Tuning a minibinder against a DUF1659 domain-containing protein

A phenylalanine on one of the target's strands is the landmark of this site, which also takes in an arginine-bearing loop and a largely hydrophobic helix face. The target is a DUF1659 domain-containing protein from Bacillaceae, and the binder has 92 residues. All structures and outcomes here are computed predictions, plausible but never checked by measurement.

Target sequence: MAQEMLQASKMKLVFDYGVDEDNQPIHKTKTFNRIRLNAPADQLYQAATAIGSLSTQPLWNIERNDTYQIGE

Starting binder: SIEELLKKARIISKAFENLFGPDASEDVEEFATLLFEAAAAQGKKPKKVRIKKSGKAKEFLKETLKQFAEFAGEPEYGEDDYEVVFEDEDEG

Folding the sequences together gives this model.
Amino acid sequence: MAQEMLQASKMKLVFDYGVDEDNQPIHKTKTFNRIRLNAPADQLYQAATAIGSLSTQPLWNIERNDTYQIGE
Amino acid sequence: SIEELLKKARIISKAFENLFGPDASEDVEEFATLLFEAAAAQGKKPKKVRIKKSGKAKEFLKETLKQFAEFAGEPEYGEDDYEVVFEDEDEG
Repeated sequence: MAQEMLQASKMKLVFDYGVDEDNQPIHKTKTFNRIRLNAPADQLYQAATAIGSLSTQPLWNIERNDTYQIGE
Repeated sequence: SIEELLKKARIISKAFENLFGPDASEDVEEFATLLFEAAAAQGKKPKKVRIKKSGKAKEFLKETLKQFAEFAGEPEYGEDDYEVVFEDEDEG
């Protein structure tokens, strides 16, 4: 039976830089590439919020990207 | 305030120890950059801050906090130059 094996976790902080001349949102990201595997979402949220509070731009979104290997 | 930034930095550093892998030095560099940019946005610009980069994230975090705490305790401002220098480990 095939299984998923978590190989990597990344966290992206998306900041709101307002809108351009066409009223389209300008979003910029800061990516943290080496999150420990199985990091709890509550702890990630707290960390992301604290890191994001350093920016003068408001934090708009927090994203987690996980990479799995599929195999036996 | 700078004191508030220092408090945030300590919280973030503890989160790094718990949530980031030991090879996350590039993530520490990103954090350090954000931290000193926040201080500059409040008008506290170092003339030059040297941070010894380490391949081990925990040591790099420790150095970052040490340098920021020393910077926070000094009343100096870098009027023209805002520079954080990450120095690689020398051979030897």

The binder's first helix lays I12, A15 and L19 along the target helix. The loop after it follows the backbone of target R34 to R36, and the second helix sets D27 and E30 against target F32. Each step mutates the running best, initially this design.

Step 1, E17I/D27P, confers diminished predicted binding compared with the running best. Proline still touches target F32 but cannot make the aspartate's hydrogen bonds to the backbone of target N33 and R34. Binder positions 17 and 19 also lose their backbone bonds to target R36, so the loop is probably less well held.

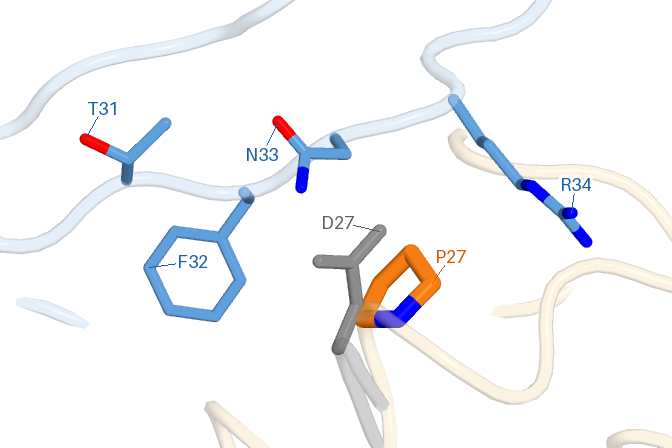
D27P beside target F32, N33 and R34, with the old side chain gray, the new one orange and target residues blue. Here and below, any dashes link polar atoms that lie close in one sampled model; only those that persist from model to model count as bonds in the text.

Step 2, K8R/D27L, is likely detrimental to binding relative to the running best. Arginine keeps the bond to the backbone of target S53 but gives up that residue's side chain and target L54. Leucine trades the aspartate's hydrogen bonds for packing on target F32 and I35, apparently displacing binder F20 from both.

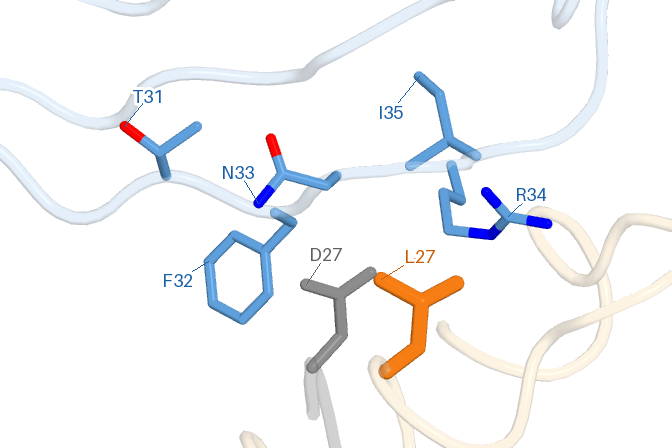
D27L with target F32, N33, R34 and I35.

With G21E/A57P in step 3, predicted binding is essentially unaffected. The glutamate keeps the backbone bond to target R34 and adds packing against target R34 and R36, to no evident profit. Binder position 57, in the third helix, has no lasting target contact either way. Neither mutation is kept.

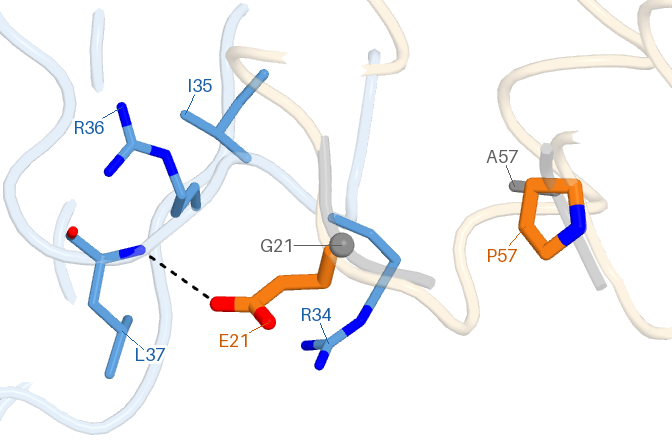
G21E/A57P, with target residues R34 to L37.

Step 4, P22Y/L34W, presumably makes the binder far inferior to the running best. Binder P22 only grazes target R36, while binder L34 rests on target K30. The variant cannot be placed reliably, so crowding by the larger rings is only a guess.

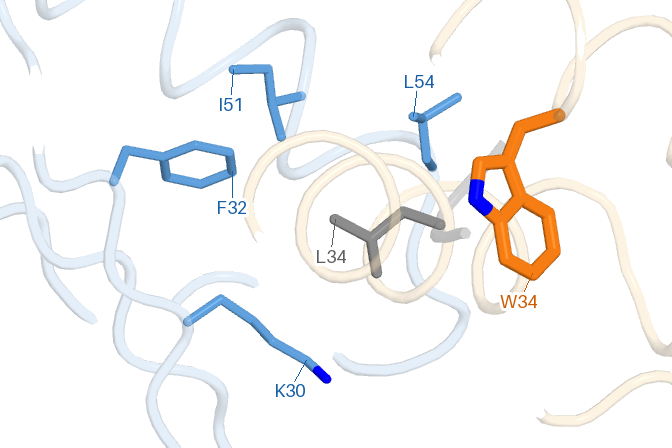
L34W laid onto the earlier design's pose, near target K30, F32, I51 and L54.

In step 5, the calculations indicate that I12M/F20L strongly disfavors complex formation. Both mutations alter hydrophobic contacts, those of binder I12 with target A50, I51 and L54, and of binder F20 with target F32 and I35. No dependable structure emerges to show which matters more.

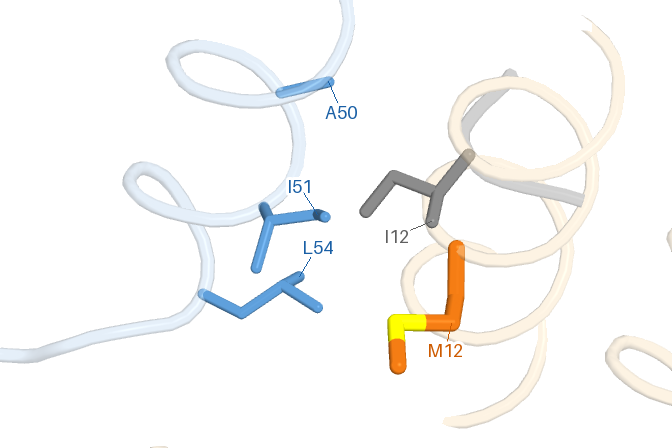
I12M with target A50, I51 and L54.

The step 6 variant, L19F/D27N, performs worse than the running best in the model. Phenylalanine keeps the leucine's contacts with target Q43 and L44 and adds target A39 and A47. Asparagine, however, retains the bond to the backbone of target N33 without the one to R34, and binder K8, E17 and F20 also shed hydrogen bonds. These losses may outweigh the added packing and the new bonds from binder D23 and E26.

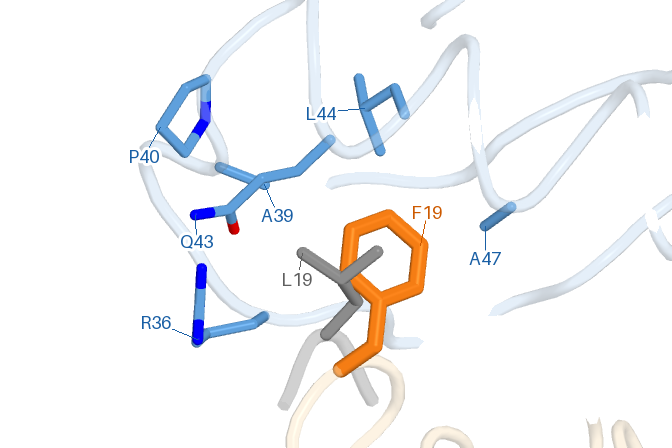
L19F among target R36, A39, Q43, L44 and A47.

Judged against the running best, K8Q/P22D in step 7 brings no real change in predicted binding and is not kept. Glutamine merely brushes target S53, and the aspartate makes no stable contact. The lysine's hydrogen bonds to that serine therefore look dispensable.

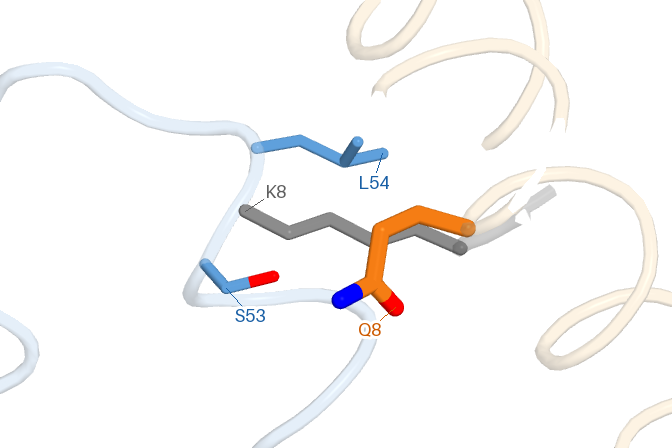
K8Q next to target S53 and L54.

Step 8, L35I/V84I, is likely very detrimental to binding. Binder L35 leans on target L54, whereas binder V84 lies in a strand outside the interface. A beta-branched residue may fit the second helix poorly, but there is no trustworthy complex to explain so large a drop.

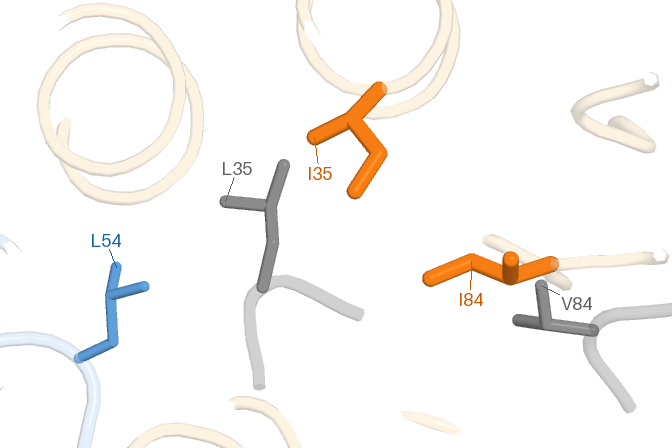
L35I/V84I laid onto the earlier design's pose, with target L54.

With D27N/E30Q in step 9, predicted binding suffers. Glutamine exchanges the salt bridge to target K30 for a hydrogen bond to the backbone of target T31. Asparagine again loses the bond to target R34, and binder F20 and G21 lose their backbone bonds to the same loop. A charged carboxylate is plausibly the better partner for the backbone NH groups there.

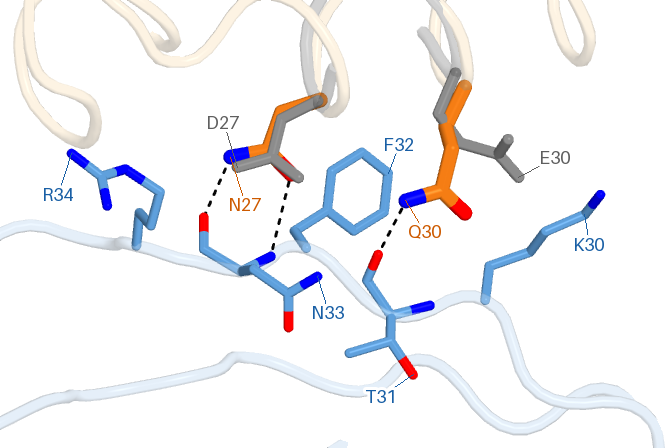
D27N/E30Q along target residues K30 to R34.

Step 10, L19G/A24L, presumably leaves the binder far behind the running best. Glycine removes the side chain that meets target Q43 and L44, and leucine adds bulk where binder A24 abuts target R34. Either could be responsible, as the variant's placement is too uncertain to interpret.

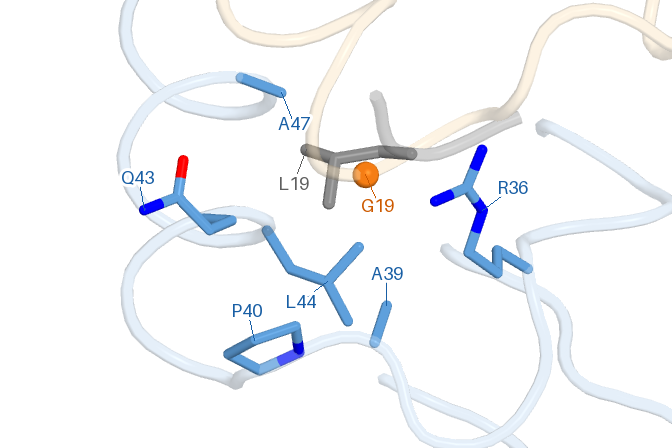
L19G with target R36, A39, Q43, L44 and A47.

For step 11, the calculations indicate that E30Q/L34M favors complex formation, and this becomes the running best. Glutamine again bonds to the backbone of target T31. The flexible methionine keeps the contact with target K30 and also reaches target I51, spanning strand and helix. Since E30Q also appears in step 9, the difference probably lies in adding the methionine, keeping binder D27, or both.

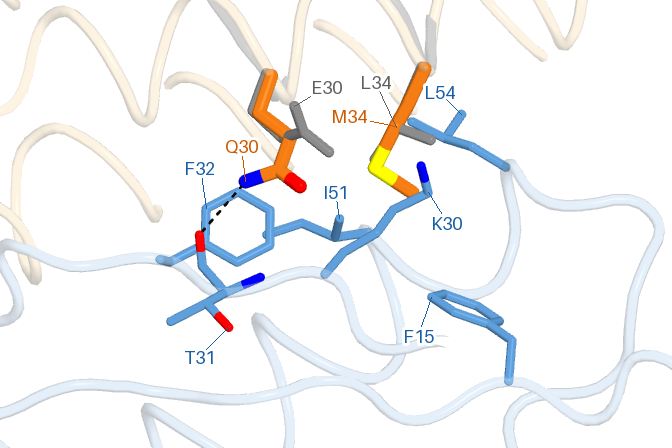
E30Q/L34M with target K30, T31, F32 and I51.

The step 12 variant, F20S/F31L, is predicted to outperform the running best, and both mutations carry forward. Serine gives up the ring's packing on target F32 and I35, but binder F16 now reaches target I35, and binder L19 reaches target M11 and I35. At binder position 31, contact shifts from target L54 to F32 and I51. Removing the rings seems to let neighboring side chains settle closer, though neither mutation is tested alone.

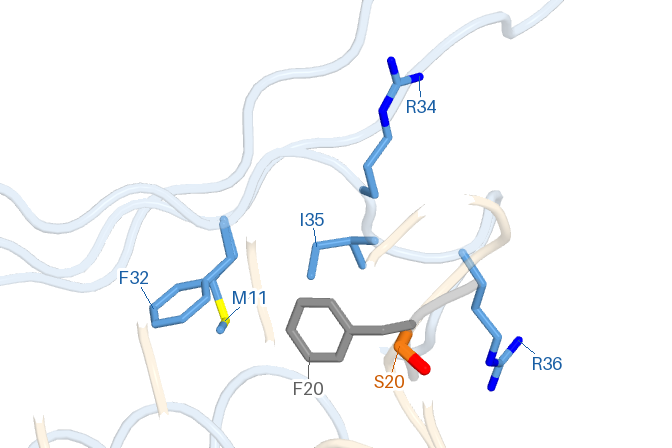
F20S near target M11, F32, R34, I35 and R36.

Step 13, L19R/D27Q, confers greatly diminished predicted binding. Arginine puts a charge where the leucine nestles among target M11, I35, Q43 and L44, while glutamine removes the carboxylate that holds the target loop. Both are plausible causes, but the model settles on no clear binding mode.

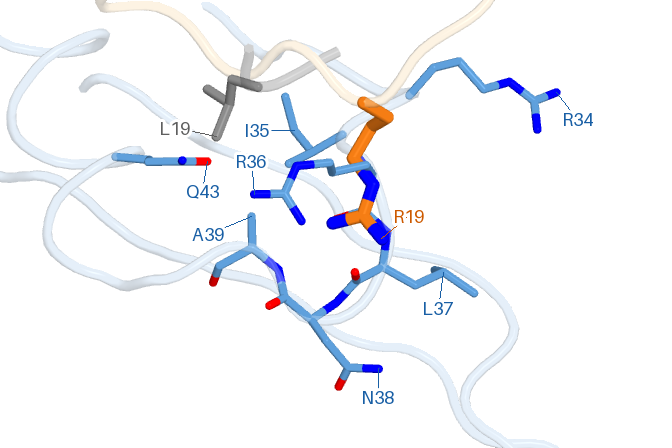
L19R laid onto the earlier design's pose, near target I35, R36, A39 and Q43.

Step 14, G21K/E87V, is likely beneficial for binding and gives the new running best. Lysine preserves the backbone bond to target R34 and lies along target R34, I35, R36 and L37. That packing apparently outweighs having its positive charge near target R34. Binder position 87, on a strand, has no steady target contact before or after, though an indirect contribution cannot be excluded.

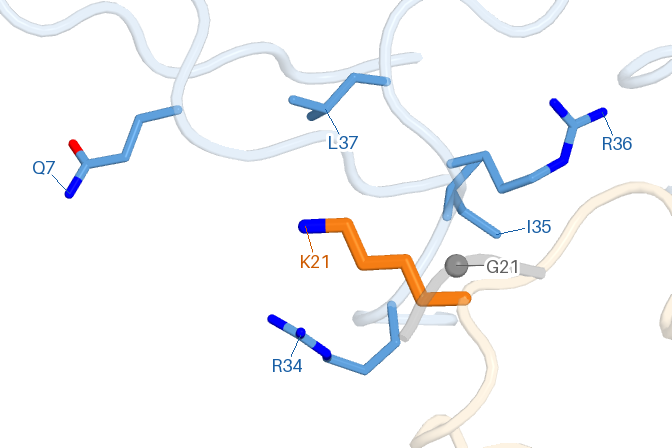
G21K with target Q7 and R34 to L37.

With S20F/K21E in step 15, modelled binding falls below the running best. The restored ring regains target F32 and I35, but binder F16 loses target F32 and binder L19 loses target M11. Glutamate should suit the nearby arginines in charge, yet it misses target I35 and L37. Fit may count for more than charge here.

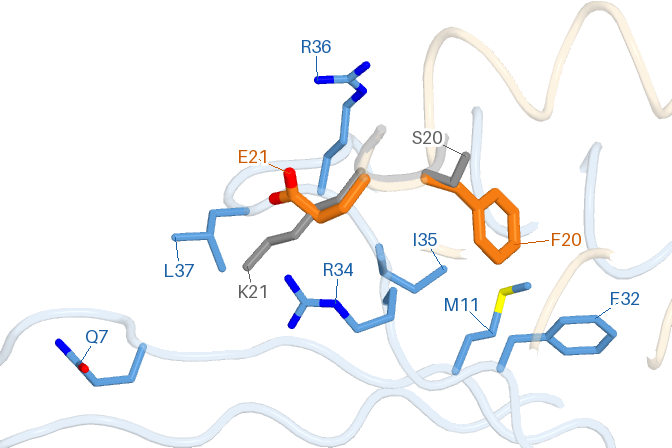
S20F/K21E with target M11, F32 and R34 to L37.

Step 16, K21L/L31F, presumably makes the binder inferior to the running best. Leucine follows the target loop but stops short of L37, and phenylalanine returns to target L54 at the expense of target F32 and I51. Either loss could account for the result.

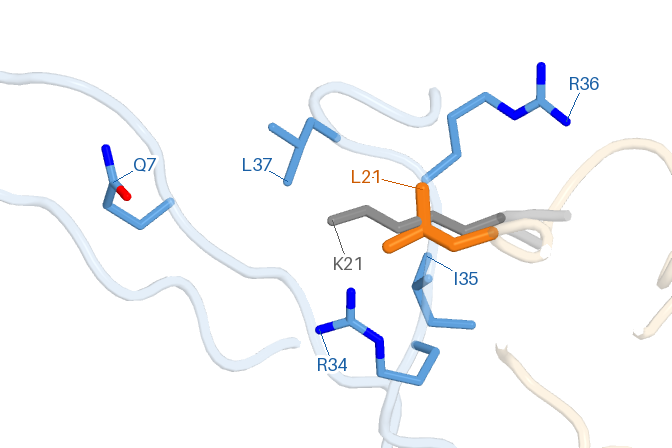
K21L with target Q7 and R34 to L37.

The overall best is the step 14 design, which carries F20S/G21K/E30Q/F31L/L34M/E87V. It is predicted to bind far better than the start, with a confidently modelled interface.

Final binder: SIEELLKKARIISKAFENLSKPDASEDVEQLATMLFEAAAAQGKKPKKVRIKKSGKAKEFLKETLKQFAEFAGEPEYGEDDYEVVFVDEDEG

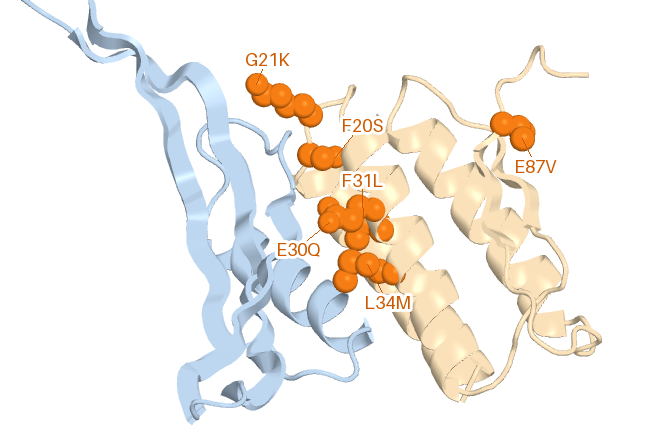
The whole final complex, with the target pale blue, the binder pale orange and side chains that differ from the start as orange spheres.

Against this target, the predictions favor a binder that grips the loop's backbone and fills the neighboring hydrophobic surface with moderately sized side chains. The grip comes from the backbone at binder positions 18, 19 and 21, and from an aspartate at 27. Every variant replacing that aspartate fares worse, although always alongside another mutation. A long lysine at binder position 21 adds packing along the loop, and binder D23 pairs with target R34.

For the hydrophobic surface, the favored binder keeps I12 and A15 on the target helix, F16 on target F32, and L19 between the target's helix and loop. It combines a small serine at 20 with leucine at 31, and a hydrogen-bonding glutamine at 30 with methionine at 34. Binder position 8 appears more forgiving. With the caveat that all mutations come in pairs, the predictions argue against replacing binder L19 or D27, disturbing binder I12 or L35, or placing aromatic rings at binder positions 20, 22, 31 and 34.